Nanobody mutations against a Bacillaceae DinB protein

The target is the putative damage-inducible protein DinB from Bacillaceae, possibly a single domain of it.

Target sequence: MKQSAIGLVEYHCWATKKILSYLQVLPRNVLTLPINNVFPNIESVLVHMLAVDELWLERMKGNEQSEIEEKYGWPVKQFILAYDRFLEDLRNFVSHAGDVNAVVSYMNGKGEKGTNTILEIIYHIVNQGAYHRGNISVMLHQAGYDSIATDYIHFLKENE

Starting nanobody, numbered sequentially along the chain: QVQLQESGGGLVQAGGSLRLSCAASGRTSSILAMGWFRQAPGKEREFVATINLIGGNTYYTDSVKGRFTISRDNAKNTVYLQMNSLKPDDTAVYYCAASEFAVDDEEMAALFKYWGQGTQVTVSS

Folding the sequences together gives this model.
Amino acid sequence: MKQSAIGLVEYHCWATKKILSYLQVLPRNVLTLPINNVFPNIESVLVHMLAVDELWLERMKGNEQSEIEEKYGWPVKQFILAYDRFLEDLRNFVSHAGDVNAVVSYMNGKGEKGTNTILEIIYHIVNQGAYHRGNISVMLHQAGYDSIATDYIHFLKENE
Amino acid sequence: QVQLQESGGGLVQAGGSLRLSCAASGRTSSILAMGWFRQAPGKEREFVATINLIGGNTYYTDSVKGRFTISRDNAKNTVYLQMNSLKPDDTAVYYCAASEFAVDDEEMAALFKYWGQGTQVTVSS
Repeated sequence: MKQSAIGLVEYHCWATKKILSYLQVLPRNVLTLPINNVFPNIESVLVHMLAVDELWLERMKGNEQSEIEEKYGWPVKQFILAYDRFLEDLRNFVSHAGDVNAVVSYMNGKGEKGTNTILEIIYHIVNQGAYHRGNISVMLHQAGYDSIATDYIHFLKENE
Repeated sequence: QVQLQESGGGLVQAGGSLRLSCAASGRTSSILAMGWFRQAPGKEREFVATINLIGGNTYYTDSVKGRFTISRDNAKNTVYLQMNSLKPDDTAVYYCAASEFAVDDEEMAALFKYWGQGTQVTVSS
């Protein structure tokens, strides 16, 4: 189970670095272009992704009262610097975890107590990352840009 | 495990030219930027030039603009630094570096996690 969790985290790292690097080479106004989507623009997807990722890592570390902290107005390079730090912390956490079936307790935004295993939270981080990269890929196409492939099988082939 | 190997350093007279090469090997598929840094005796290592392997954008420190050109081959496993109009102040060990992120300036230098051994460039007056 721990080796599978490490592999999922490595996938999340690879995919996140790739999509952010692609956004870095596009015009800055791409982040704020209005898009007809659940999120109003690509910036709001990035803001949400980073905030939720940071929240879940803090919860796994035992910070039950952690809250979502969303930060707007950043250029892509600021998201890259924050994600470099987050991804290293996530990788270190999973590598040093004693038991990925250990239960984590946290308080949700409604003040309700939640419990999940470390492994379940890692599945959530990785799956939610894929979901939002899918949103970004559609938004890029709607804005007239190519998307890039970040699905799991491409990760496996590139890292053979 | 990305390995970087520099070549092309040496001794040259002021006003001369050198071309540095950096070959990348190992797990290079995740590398999205490569670049050159330099360290003169008694000074901190400084950013010289980068090229993004996604998008192809290049960036230079001010002191080398117009004199140095970074480029890559079509396979993107090798980058070059063409150094023209060399000055004694260009004397340094030049390091090749690689990043798994695209980069656009010296503020992103911390993202370079892979480093070569360095090659000496000496510019005599």

No experiment stands behind these structures or binding outcomes; all are computed predictions.

1. Suppose N52Q/D104S/E107P were introduced into the binder. What would happen to its binding? Prediction: It would probably weaken greatly. In the starting design, CDR3 residue Asp104 hydrogen-bonds to the target's Gln24 and Glu107 forms a salt bridge with its Lys77, while Asn52 in CDR2 only grazes its Val25. The mutant cannot be placed reliably on the target. Removing both acids may cost it, and proline could distort the loop.

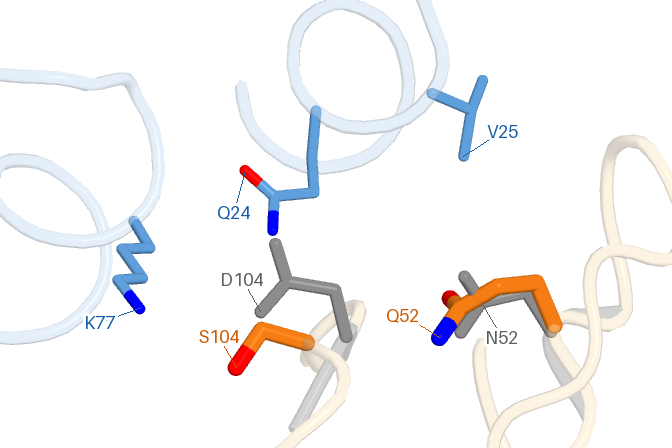
D104S and N52Q laid onto the starting pose, with old side chains gray, new ones orange and target Gln24, Val25 and Lys77 blue. In every panel, a dashed line is a polar contact in that particular model; the text counts only contacts that most of the models share.

2. Is binding better after E100Q/K113H, or not? Prediction: No, it is much worse. In CDR3, Glu100 pairs with the target's Lys17 and Lys113 with its Asp84. Glutamine and mostly neutral histidine cannot sustain those salt bridges, which may be why no dependable binding position emerges.

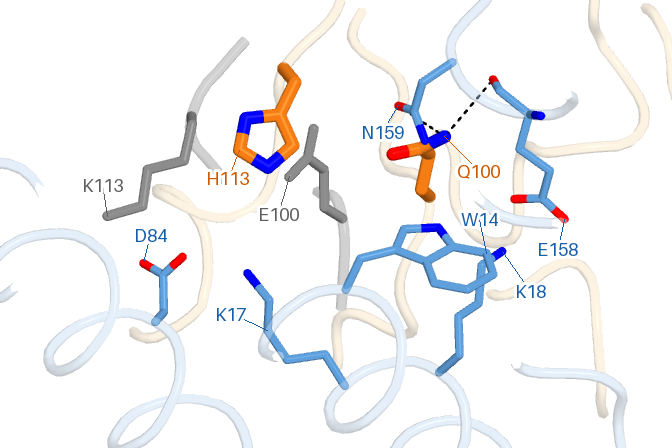
E100Q and K113H with target Lys17, Lys18 and Asp84.

3. Does D104Y/E107W/L111H reduce the binder's affinity for the target? Prediction: Yes, affinity seems to fall sharply. Bulky aromatics replace the same two CDR3 acids, and polar histidine replaces Leu111, which rests against the target's Ile80, Leu81 and Asp84. The complex becomes too uncertain to single out a cause.

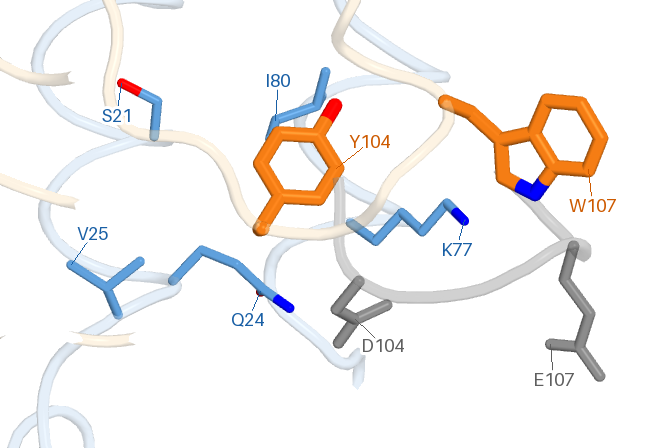
D104Y and E107W with target Gln24, Lys77 and Ile80.

4. Suppose the binder carried R27L/L111R. How would it bind? Prediction: Probably far more weakly. Leucine cannot make the hydrogen bond from Arg27 in CDR1 to the target's Asn159, and arginine at 111 brings a charge to a largely hydrophobic patch. Either could matter, but the model settles on no clear arrangement.

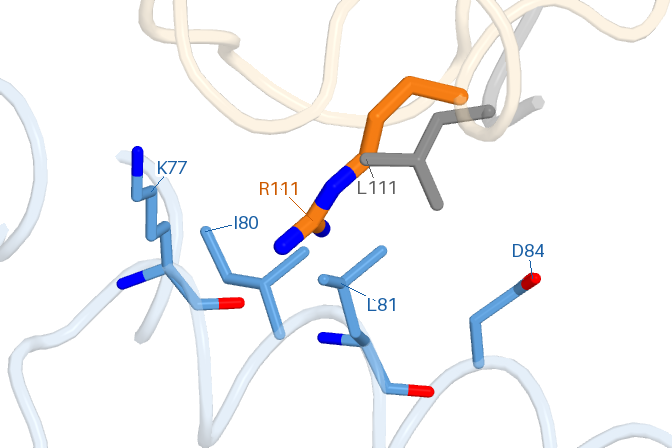
L111R laid onto the starting pose, with target Ile80, Leu81 and Asp84.

5. Is binding better after N52Y/F101W/M108Q, or not? Prediction: Better, yes. In CDR3, Phe101 touches the target's Lys17, Ile80 and Asp84; the larger tryptophan also reaches Leu20, Tyr83 and Leu87 and hydrogen-bonds to Asp84. Tyr52 makes fuller contact with target Val25. Gln108 gives up methionine's contact with target Ile80, stays against Lys77 and hydrogen-bonds to Gln24, as the binder's Asp104 loses its own bond there. Binder Glu100 adds a salt bridge to target Arg91. Better filling of the surface between helices plausibly helps, though the mutations share the credit. This design becomes the template.

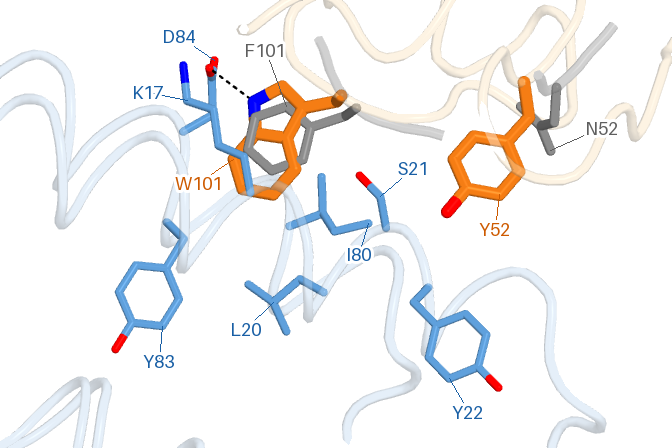
F101W and N52Y with target Lys17, Leu20, Ile80, Tyr83 and Asp84.

6. Does R27K/A102S reduce the binder's affinity? Prediction: No, affinity seems to increase. Ala102 in CDR3 already uses its backbone to hydrogen-bond with the target's Ser21 and Gln24. Serine keeps those bonds and adds others, to the Ser21 backbone and to Gln24. Arg27 by now only brushes target Asn159, and lysine makes no lasting contact. The small hydroxyl is the likelier contributor, although it is not tested alone. Both mutations join the template.

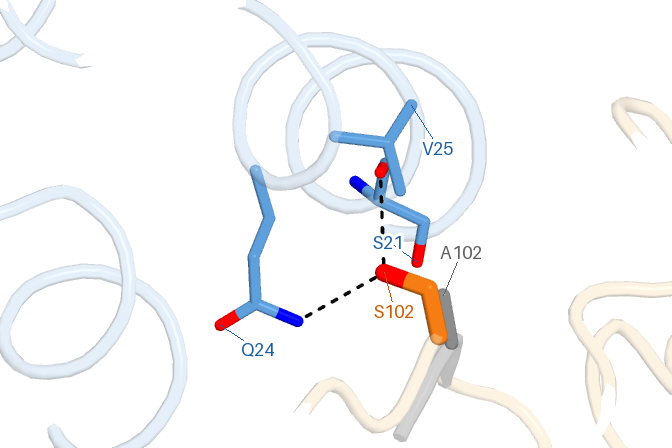
A102S with target Ser21, Gln24 and Val25.

7. Suppose S30F/L32Y/N57Y were introduced. What would happen to binding? Prediction: It would likely weaken a great deal. In CDR1, Phe30 reaches the target's Trp14, Phe155, Glu158 and Asn159, where serine had no steady partner, and Tyr32 adds target Ser21 to leucine's contact with Lys18. However, Tyr57 in CDR2 loses asparagine's contact with target Val25, and the bridge from binder Glu100 to target Arg91 disappears. The contacts do not clearly explain so large a drop.

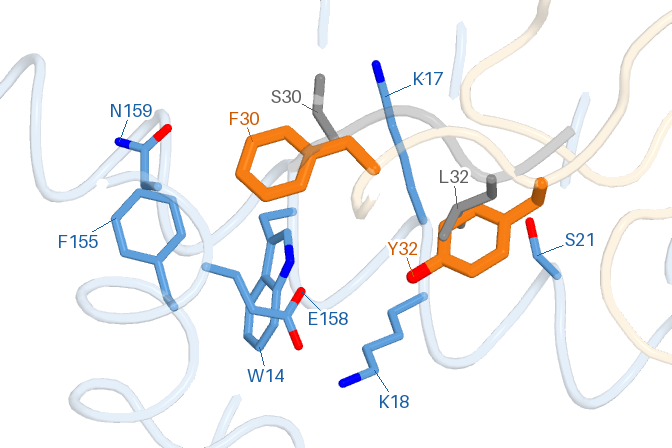
L32Y and S30F with target Trp14, Lys18, Ser21, Phe155, Glu158 and Asn159.

8. Is binding better after Y52W/S102Q, or not? Prediction: No, it is far worse. Trp52 meets the target's Val25 as tyrosine does. Gln102 still touches target Ser21 but, of serine's hydrogen bonds, keeps only the one from its own backbone to Gln24. The longer side chain may fit poorly so close to the helix.

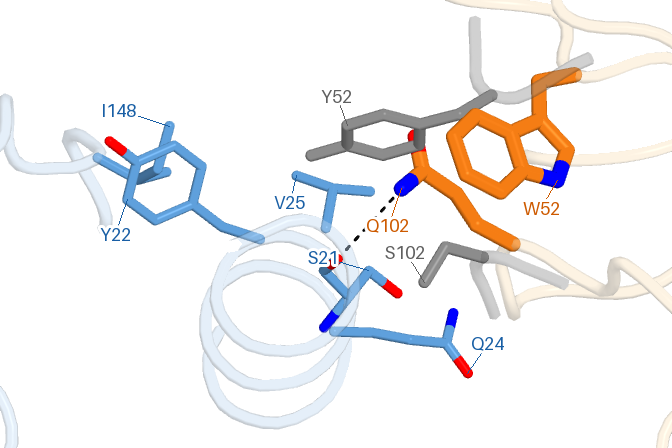
S102Q and Y52W with target Ser21, Gln24 and Val25.

9. Does N57I/E100Q/W101D reduce affinity? Prediction: Yes, it seems to drop steeply, and no credible complex forms in the model. Asn57 normally touches the target's Val25, and Glu100 bridges to its Lys17 and Arg91. Besides neutralizing that acid, the design swaps the broadly contacting Trp101 for a small negative side chain near target Asp84, plausibly losing packing and adding repulsion.

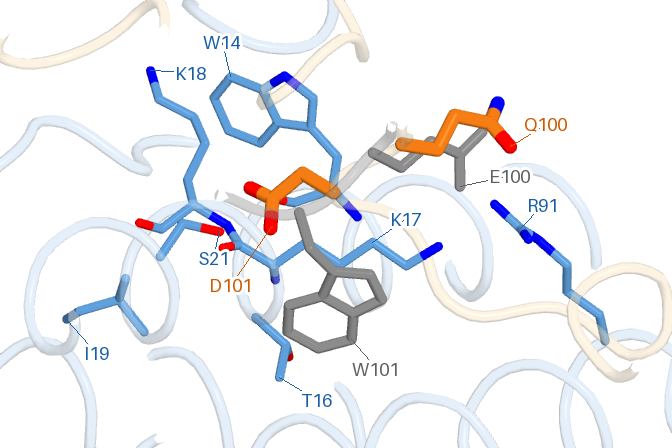
W101D and E100Q laid onto the template's pose, with target Lys17, Ser21 and Arg91.

10. Suppose the template received L32V/S102E/D104Y. What would happen? Prediction: Binding would probably be much weaker. The shorter Val32 loses the target's Lys18, and Glu102 only skims its Ser21 and Gln24, without serine's hydrogen bonds. Asp104 in this template touches target Gln24 and pairs with Lys77; tyrosine lies against Gln24 and Val25 instead. The binder shifts position, perhaps to accommodate the larger CDR3 side chains.

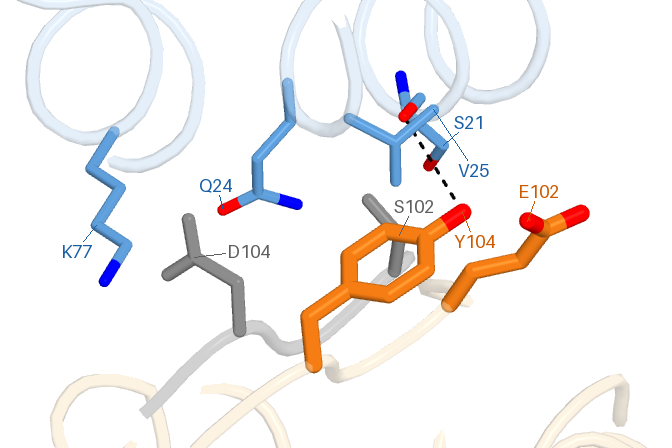
S102E and D104Y with target Ser21, Gln24, Val25 and Lys77.

11. Is binding better after L32A/Y52F, or not? Prediction: No, it is considerably worse. Ala32 loses the target's Lys18 and merely grazes its Ser21. Phe52 keeps target Val25 and adds Gln24, but neighboring binder residues Ile54 and Asn57 lose target Ile148 and Val25. Shortening leucine, removing tyrosine's hydroxyl, or both may loosen this side of the interface.

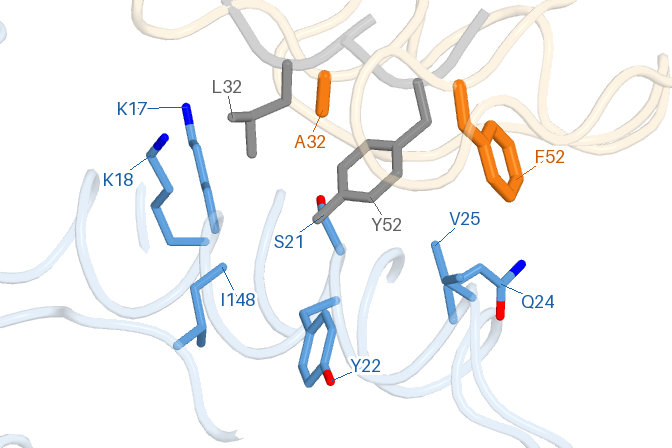
Y52F and L32A with target Lys18, Ser21, Gln24, Val25 and Ile148.

12. Does D104V reduce affinity? Prediction: No, affinity seems to rise. Valine keeps the contact with the target's Gln24 and gives up the salt bridge to its Lys77, which the binder's Glu107 takes over. Binder Glu100 loses its bridge to target Arg91. A compact, uncharged side chain may suit position 104 because nearby acids can satisfy the lysine. The mutation is kept in the template.

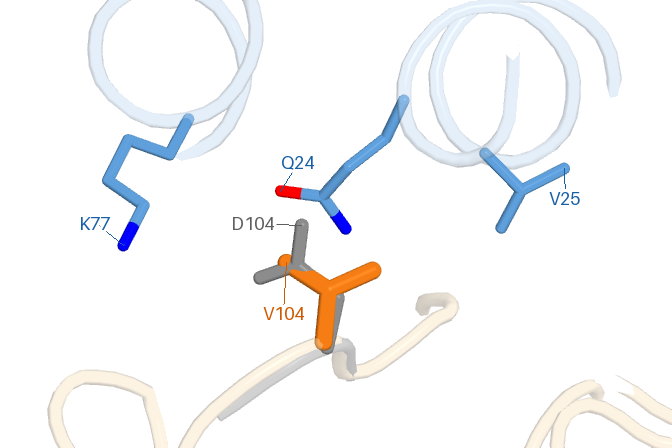
D104V with target Gln24, Val25 and Lys77.

13. Suppose Y52F/L111G were introduced. What would happen to binding? Prediction: It would probably weaken severely. Tyr52 now lies against the target's Ser21 and Val25, and Leu111 against its Ile80. Glycine removes the latter side chain and may make CDR3 too flexible, but the mutant's placement is too doubtful to separate that from the missing tyrosine hydroxyl.

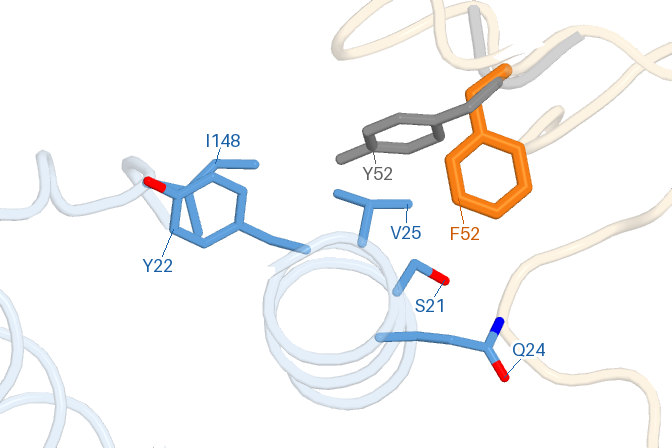
Y52F laid onto the template's pose, with target Ser21, Gln24 and Val25.

14. Is binding better after Y52L, or not? Prediction: No, it is worse. Leucine loses tyrosine's contact with the target's Ser21 and hardly reaches its Val25. The binder's Asn57 also leaves that valine, and its Ser102 loses the added hydrogen bonds. This single mutation suggests that tyrosine helps seat the neighboring residues too.

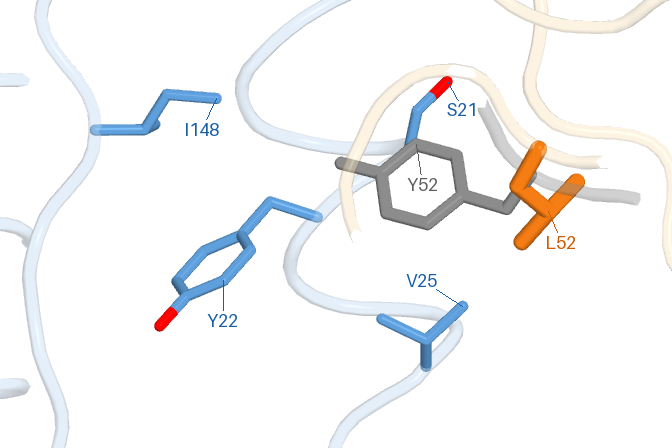
Y52L with target Ser21, Tyr22 and Val25.

15. Does S102Q reduce affinity? Prediction: Yes, affinity seems to decrease greatly. Glutamine retains the bonds from its backbone to the target's Ser21 and Gln24 but loses those that serine added. Binder Tyr52 and Asn57 lose target Val25, and binder Trp101 loses target Leu87. A longer side chain here apparently unsettles both CDR2 and CDR3.

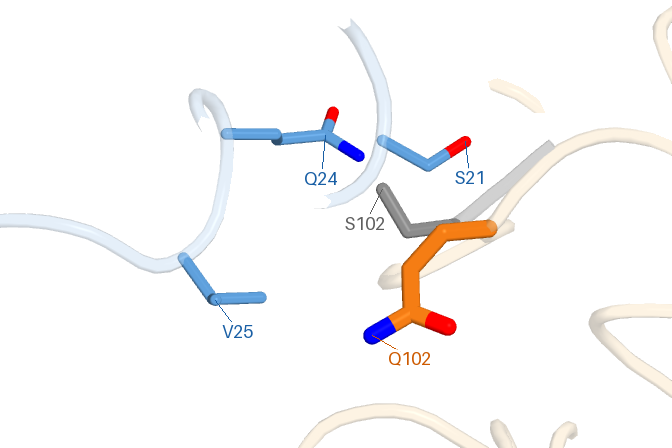
S102Q with target Ser21, Gln24 and Val25.

The best design overall is design 12, carrying R27K/N52Y/F101W/A102S/D104V/M108Q. It is predicted to bind far better than the starting nanobody, with a confidently modelled interface.

Final sequence: QVQLQESGGGLVQAGGSLRLSCAASGKTSSILAMGWFRQAPGKEREFVATIYLIGGNTYYTDSVKGRFTISRDNAKNTVYLQMNSLKPDDTAVYYCAASEWSVVDEEQAALFKYWGQGTQVTVSS

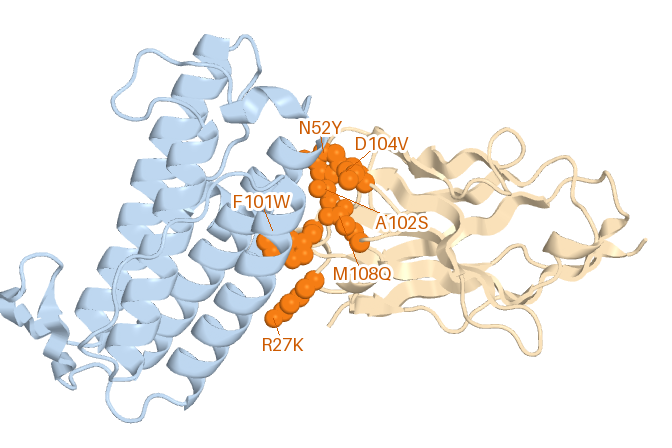
The final complex, with the target pale blue, the binder pale orange and side chains that differ from the start as orange spheres.

What does this target want from a binder? The predictions favor an interface centered on CDR3. Tryptophan at 101 spans the target's Lys17, Leu20, Ile80, Tyr83 and Leu87 and hydrogen-bonds to its Asp84. Small, polar serine at 102 bonds to target Ser21 and Gln24, with valine at 104 and glutamine at 108 also meeting Gln24. In CDR2, tyrosine at 52 covers target Ser21 and Val25. Single mutations support the choices at 52, 102 and 104; those at 101 and 108 rest on a combined change.

Around this center, the predictions favor keeping binder Glu100 opposite target Lys17, binder Asp105 and Glu107 opposite target Lys77, and leucines at 32 and 111 against target Lys18 and Ile80, though none is tested alone. They disfavor long side chains at 102, leucine at 52, and the combinations that neutralize Glu100, replace Leu111 or crowd CDR1 with aromatics. One possible strain remains untested in the final design, where the binder's Lys113 sits close to the like-charged Arg91 of the target.